Nanobody design against an Amycolatopsis XRE-family regulator

This site asks a binder to cover a mostly helical surface where alanines, a tryptophan and a methionine lie among charged side chains. Burying the nonpolar groups can help, but nearby charges need partners or continued access to water. The target is a transcriptional regulator with an XRE-family HTH domain from Amycolatopsis, possibly just one domain of it. All structures here are computed models, and the binding outcomes are predicted from them rather than measured.

Target sequence: MHEATPELGAALRAARKNAHWGVRELARRVGVHPAVISSWELGHRTPKPLDVAGILGALGVVGEQRQWILRMALTADLDRSLPGG

Starting nanobody: QVQLQESGGGLVQAGGSLRLSCAASEHIDGIFANGWFRQAPGKEREFVAAIRRFYDITYYADSVKGRFTISRDNAKRTQYLQMSSLKPEDTAVYYCAARVSPGRPGRASAIDYWGQGTQVTVSS

This is the structural model for those sequences.
Amino acid sequence: MHEATPELGAALRAARKNAHWGVRELARRVGVHPAVISSWELGHRTPKPLDVAGILGALGVVGEQRQWILRMALTADLDRSLPGG
Amino acid sequence: QVQLQESGGGLVQAGGSLRLSCAASEHIDGIFANGWFRQAPGKEREFVAAIRRFYDITYYADSVKGRFTISRDNAKRTQYLQMSSLKPEDTAVYYCAARVSPGRPGRASAIDYWGQGTQVTVSS
């Protein structure tokens, strides 16, 4: 897993763990099934930038860390439009 | 203009260790990742290691995994490459690098800032 989506997922998982949230808690807050959160974190699916913004807001991620993750989300969204993706 | 400056290169015997340092002349807003590349004579510049801005996420080329460790001290605007168990095949000019764009590690074309390079020579 060397693509932008797996790295974004790893950053989201780290942010969730730093906030001491479980997958179910996050899923409830952002309005998705827990399997969707797991799929995003593992890099099996790419969240849209708005989904990422919602996750970061729920987790209280602000400032430079927020922008760093959002830049990854925007890059991953563009890559999703490429062939094979 | 931001300048990256390497130090710590030199001559070392096989099996030895070196620590490379790379200092930025000024703060770079929006750094996504720092890294190291190397270039041996007659070869293309190749990826060695990278460290992301947050969450201590690191990447290593297979040829150095387990022997090299990348780290960063944000307060000093300095990154380090600790090299252990050095081999003659590690002989190269080592370049520190910084990028502001997200994306896969290891692509030299994604690098926004390069150092001047420091020679590492590993004798048998």

Numbering is sequential along each chain, not by an antibody scheme. Each round mutates the current lead, initially the starting nanobody, and a variant replaces it only if predicted to bind better.

Round 1 makes G106→K in CDR3, where the glycine has no consistent target contact. Predicted binding is much weaker. The variant has no reliable modeled placement, and contacts do not explain the loss, though the loop may need glycine's flexibility.

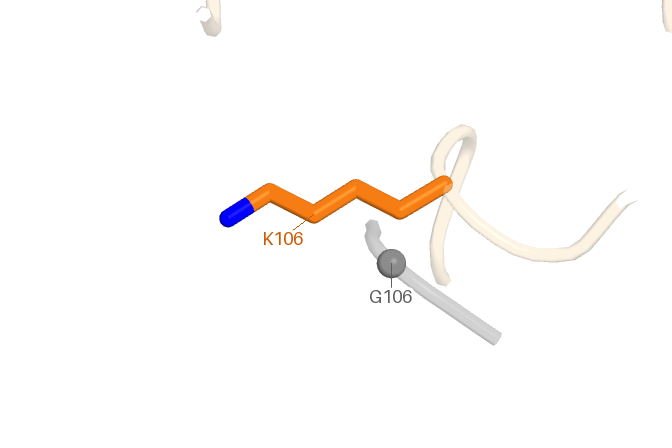
G106→K, with no target residue near enough to draw; close-ups show old side chains in gray, new ones in orange and target residues in blue. These views use one predicted model apiece and draw its polar contacts as dashes; the text counts only contacts that most of the models share.

Round 2 makes G30→N in CDR1, where the backbone hydrogen-bonds to target R71. Computed binding goes down, and the pose becomes uncertain. A side chain here may disfavor the backbone shape that reaches R71.

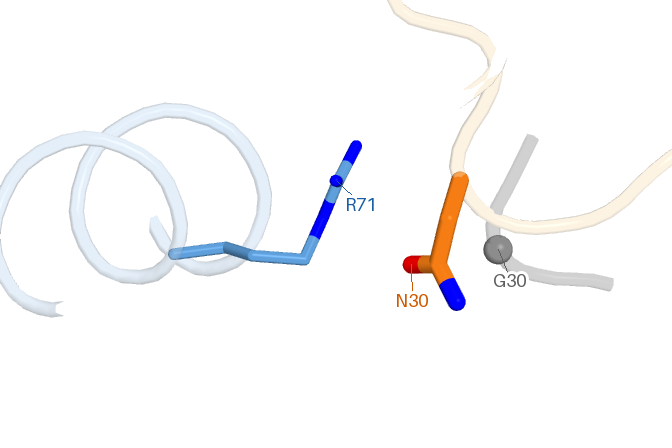
G30→N beside target R71.

Round 3 combines R53→K in CDR2 with G106→K. The arginine forms a salt bridge with target E64 and rests on target W68, while the glycine lacks a regular partner. The pair is predicted to bind worse, with no dependable pose. Since G106→K is unfavorable alone, this says little about lysine at 53.

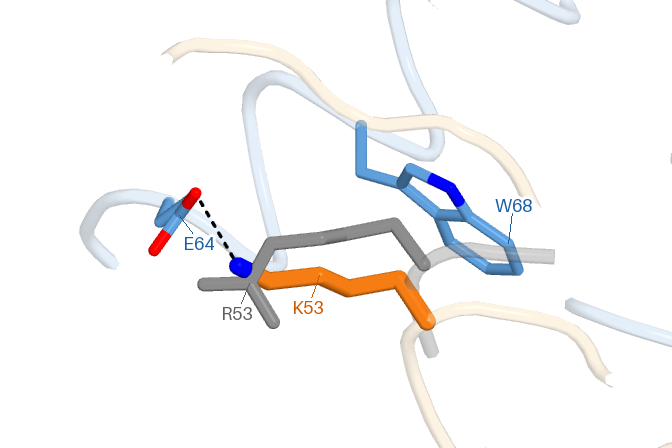
R53→K beside target E64 and W68.

Round 4 pairs R104→S in CDR3, whose arginine lies against target E3, with G106→K, again at the glycine without steady contacts. Predicted binding is weaker. The complex cannot be modeled with confidence, and this round cannot separate the two effects.

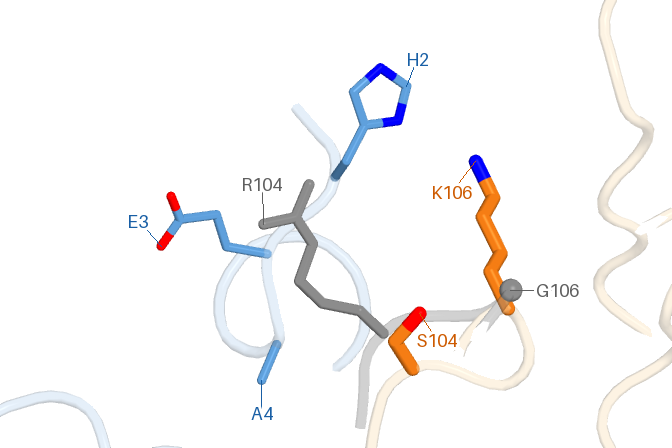
R104→S and G106→K, laid onto the earlier design's pose near target H2, E3 and A4.

Round 5 makes G30→W and F32→W in CDR1. The backbone at 30 bonds to target R71, while F32 packs against target W68 and M72 and hydrogen-bonds to W68 through its backbone. The combination is computed to be unfavorable. Its placement is unclear, and two indole rings may be more than this loop can accommodate.

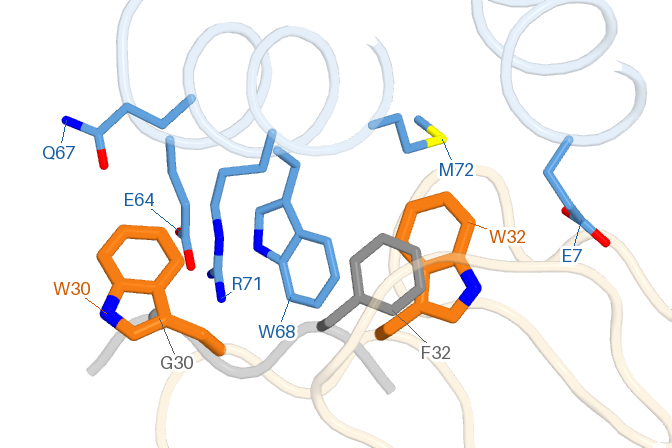
G30→W and F32→W with target E7, E64, Q67, W68, R71 and M72.

Round 6 joins Y55→W in CDR2 with R104→Y. The tyrosine sits against target A14, A15, W68 and I69, and the arginine against target E3. Computed binding goes down, and no clear pose emerges. Added bulk at 55 or lost charge at 104 could contribute.

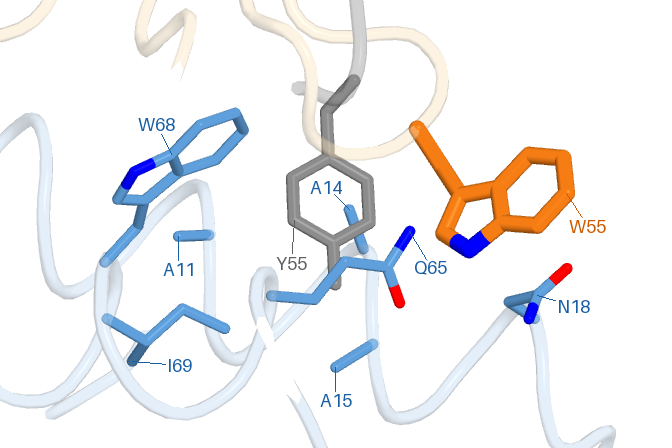
Y55→W with target A11, A14, A15, N18, Q65, W68 and I69.

Round 7 makes F54→S and Y55→F. F54 covers target E64, Q65 and W68, next to Y55 on target A14, A15, W68 and I69. This variant is predicted to bind far worse and cannot be placed reliably. Losing a ring that covers W68 is a plausible cause, but the tyrosine hydroxyl disappears too.

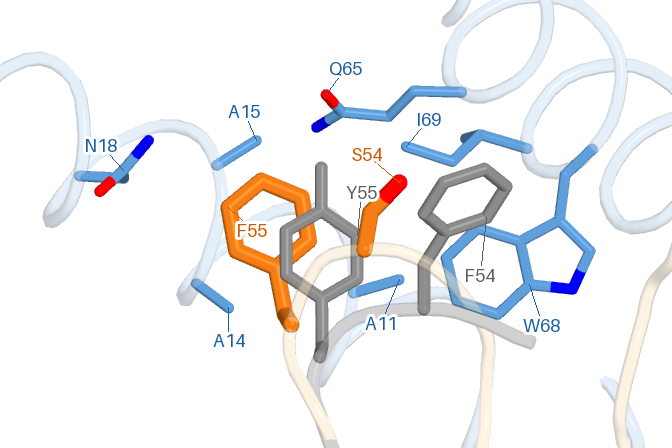
F54→S and Y55→F with target A11, A14, A15, N18, Q65, W68 and I69.

Round 8 tests G30→W alone, at the glycine whose backbone bonds to target R71. Predicted binding is weaker, and the pose is unresolved. Asparagine and tryptophan differ greatly yet both lose ground, suggesting that this position benefits from having no side chain.

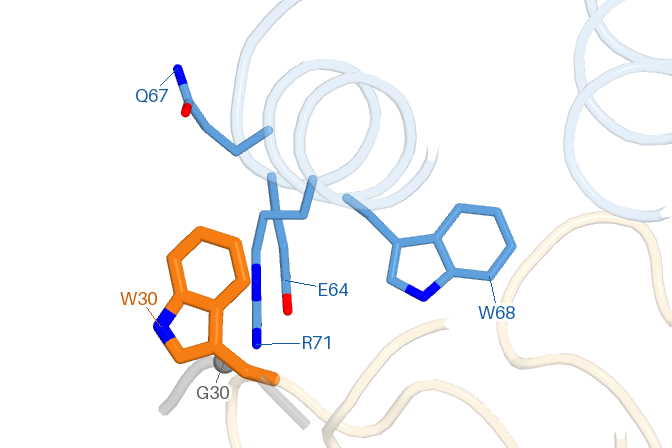
G30→W with target E64, Q67, W68 and R71.

Round 9 isolates R104→S, replacing the arginine that touches target E3. The mutation is computed to be unfavorable, leaving no trustworthy pose. A long, positive side chain may suit the target's acidic N-terminal stretch better than a short, neutral one.

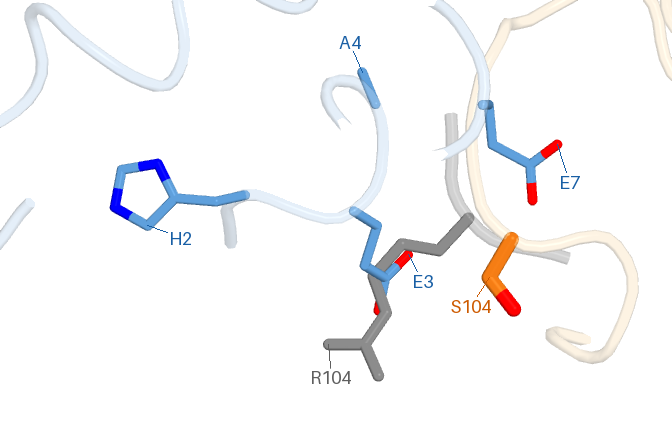
R104→S with target H2, E3, A4 and E7.

Round 10 combines R52→D in CDR2 with R104→N. R52 packs against target E7 and W68 and forms a salt bridge with E7, while R104 contacts target E3. Computed binding goes down, and the placement is uncertain. Aspartate could repel E7, although the change at 104 might account for the loss by itself.

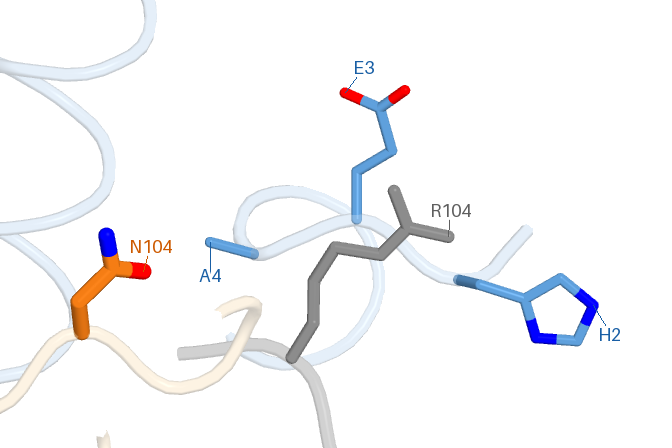
R104→N, laid onto the earlier design's pose near target H2, E3 and A4.

Round 11 makes I31→Y in CDR1, where the isoleucine only grazes target W68 and R71. The variant is predicted to bind worse and has no convincing pose. Such slight contacts offer little explanation; the larger ring may disturb the loop.

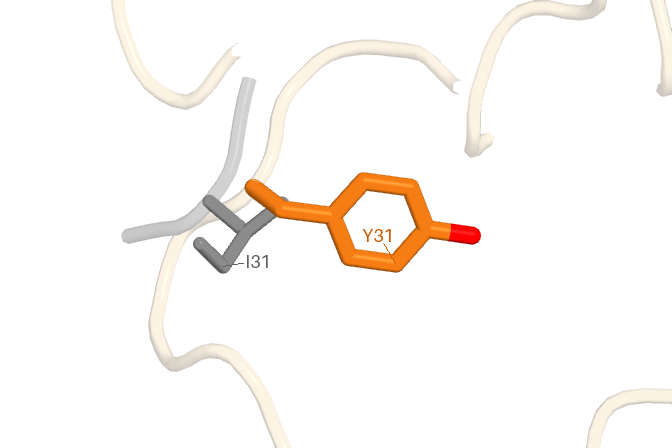
I31→Y, with no target residue near enough to draw.

Round 12 makes R53→G and F54→G. R53 pairs with target E64, F54 lies over target E64 and Q65, and both touch target W68. Predicted binding is much weaker, with no settled pose. Removing both side chains probably costs charge pairing and packing while loosening CDR2, though their shares are unknown.

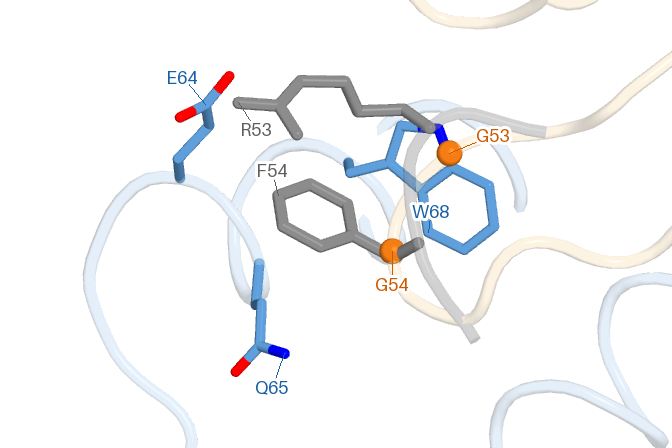
R53→G and F54→G, laid onto the earlier design's pose near target E64, Q65 and W68.

Round 13 tests Y55→W alone, at the tyrosine nestled against target A14, A15, W68 and I69. Computed binding drops sharply, and the pose is unreliable. The space between these helices may fit a single ring but not an indole. Contacts do not explain why the drop is milder alongside R104→Y.

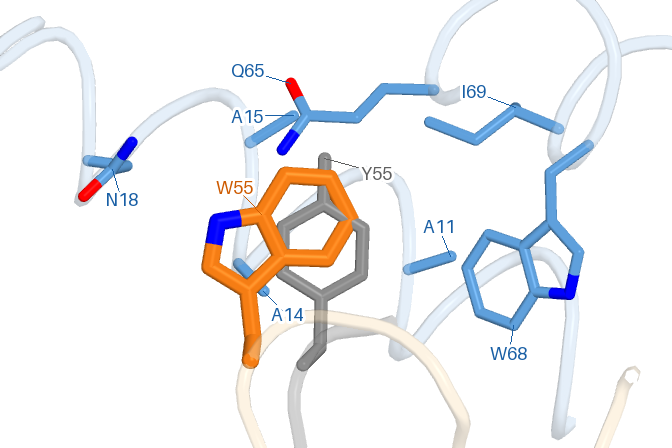
Y55→W with target A11, A14, A15, N18, Q65, W68 and I69.

Round 14 pairs R53→S with V100→T in CDR3. The arginine contacts target E64 and W68, and the valine backbone hydrogen-bonds to target R71. Together they are computed to be unfavorable and give no firm placement. Serine cannot keep the E64 salt bridge, a possible cause that is not isolated here.

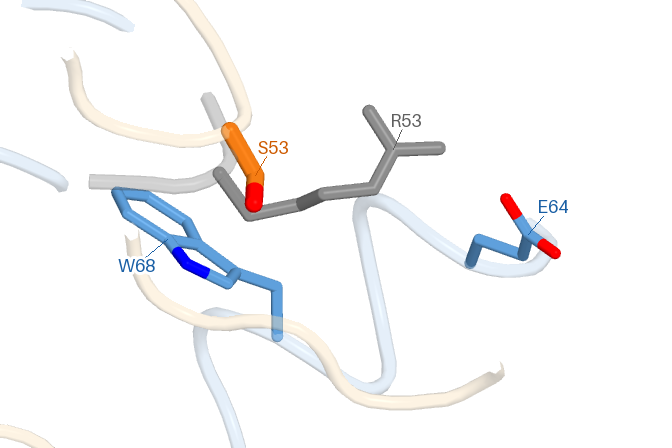
R53→S beside target E64 and W68.

Round 15 makes R53→N and, in CDR3, P102→Q. Here too the arginine engages target E64 and W68, while the proline sits against target R71, M72 and T75. The result is predicted to bind far worse, and its pose is in doubt. Beyond the missing charge at 53, flexible, polar glutamine may be a poor substitute for a rigid ring against methionine.

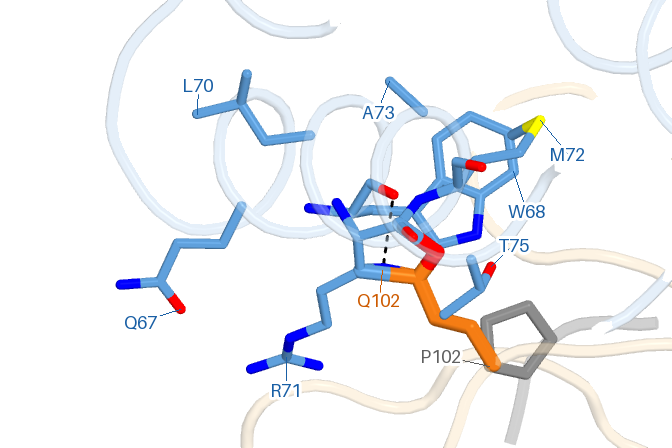
P102→Q with target Q67, W68, L70, R71, M72, A73 and T75.

Round 16 makes R52→T, replacing the arginine that touches target W68 and forms a salt bridge with target E7. Predicted binding is much stronger, and this becomes the current lead. T52 keeps the W68 contact but gives up the salt bridge. Binder I57 now meets target A10, and binder R104 and P105 meet target E7, while Y55 leaves target I69 and R104 leaves target E3. A compact, neutral residue probably lets the neighboring loops settle closer around E7, outweighing the lost ion pair.

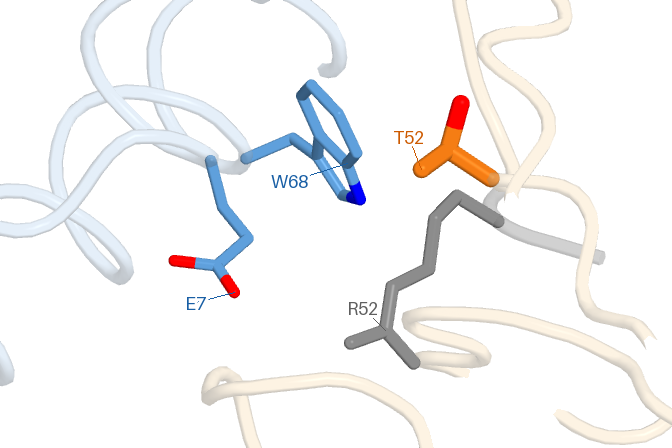
R52→T beside target E7 and W68.

Round 17 adds V100→T and S101→G in CDR3. The valine backbone bonds to target R71, which the serine only brushes. Computed binding goes up, and both mutations join R52→T in the current lead. Each new residue makes only slight contact with R71. Elsewhere, binder F32 packs against R71, binder Y59 contacts target A4 and hydrogen-bonds to the backbone of target T5, and binder R104 releases target E7. The benefit may come from a reshaped loop. Neither mutation can take sole credit, and V100→T also appears in the weaker pair of round 14.

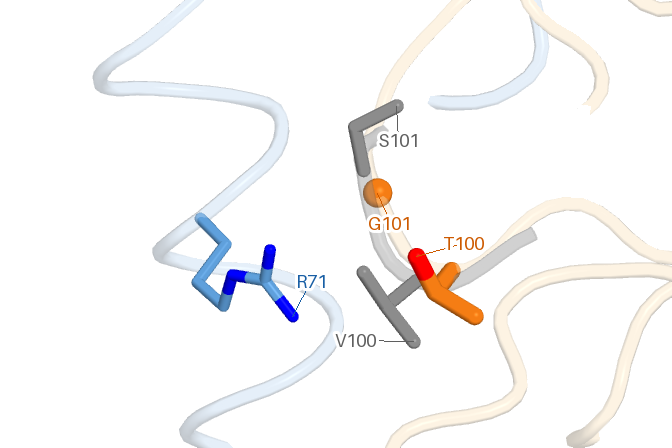
V100→T and S101→G beside target R71.

Round 18 makes R53→D, at an arginine that still forms its salt bridge with target E64. The variant is predicted to bind worse, so the current lead stands. D53 only skims target W68, and the salt bridge is gone. Putting a negative charge near E64 likely replaces attraction with repulsion.

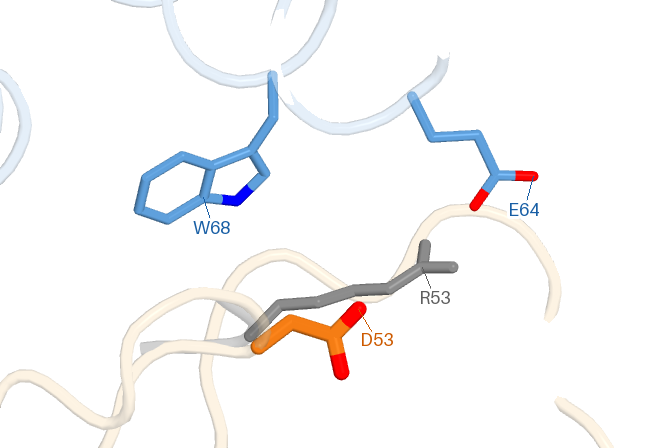
R53→D beside target E64 and W68.

The best design overall carries R52→T, V100→T and S101→G. It is predicted to bind far better than the starting nanobody, with a confidently modeled interface.

Final nanobody: QVQLQESGGGLVQAGGSLRLSCAASEHIDGIFANGWFRQAPGKEREFVAAITRFYDITYYADSVKGRFTISRDNAKRTQYLQMSSLKPEDTAVYYCAARTGPGRPGRASAIDYWGQGTQVTVSS

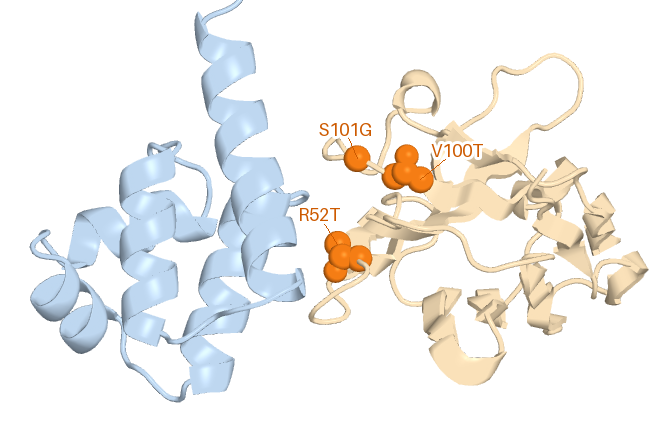
The whole final complex, with the target in pale blue, the binder in pale orange and side chains that differ from the start as orange spheres.

The predictions favor a binder that surrounds target W68 with rings. Binder F32 covers W68, R71 and M72, F54 covers E64, Q65 and W68, and Y55 lies against A14, A15, N18 and W68 while hydrogen-bonding to Q65. Binder P102 supplies a compact ring against target R71, M72 and T75. Support for keeping F32, F54 and P102 comes from these contacts and from paired mutations only.

Near target E7, the predictions favor a small, neutral threonine at binder position 52. E7 still has a charged partner in binder R99, with T52, Y59 and P105 packed around it. Binder I57 covers target A10 and A11, and Y59 bonds to the backbone of target T5 and E7. Opposite target E64 they favor arginine at 53, and in CDR3 they favor T100 and G101 as a pair.

The computed results argue against tryptophan at binder position 55, aspartate at 53 and stripping the side chains from 53 and 54. On the starting design they also disfavor replacing the glycines at 30 and 106, tyrosine at 31 and serine at 104. Most of those variants lack a reliable pose, so the direction of each prediction is firmer than its explanation.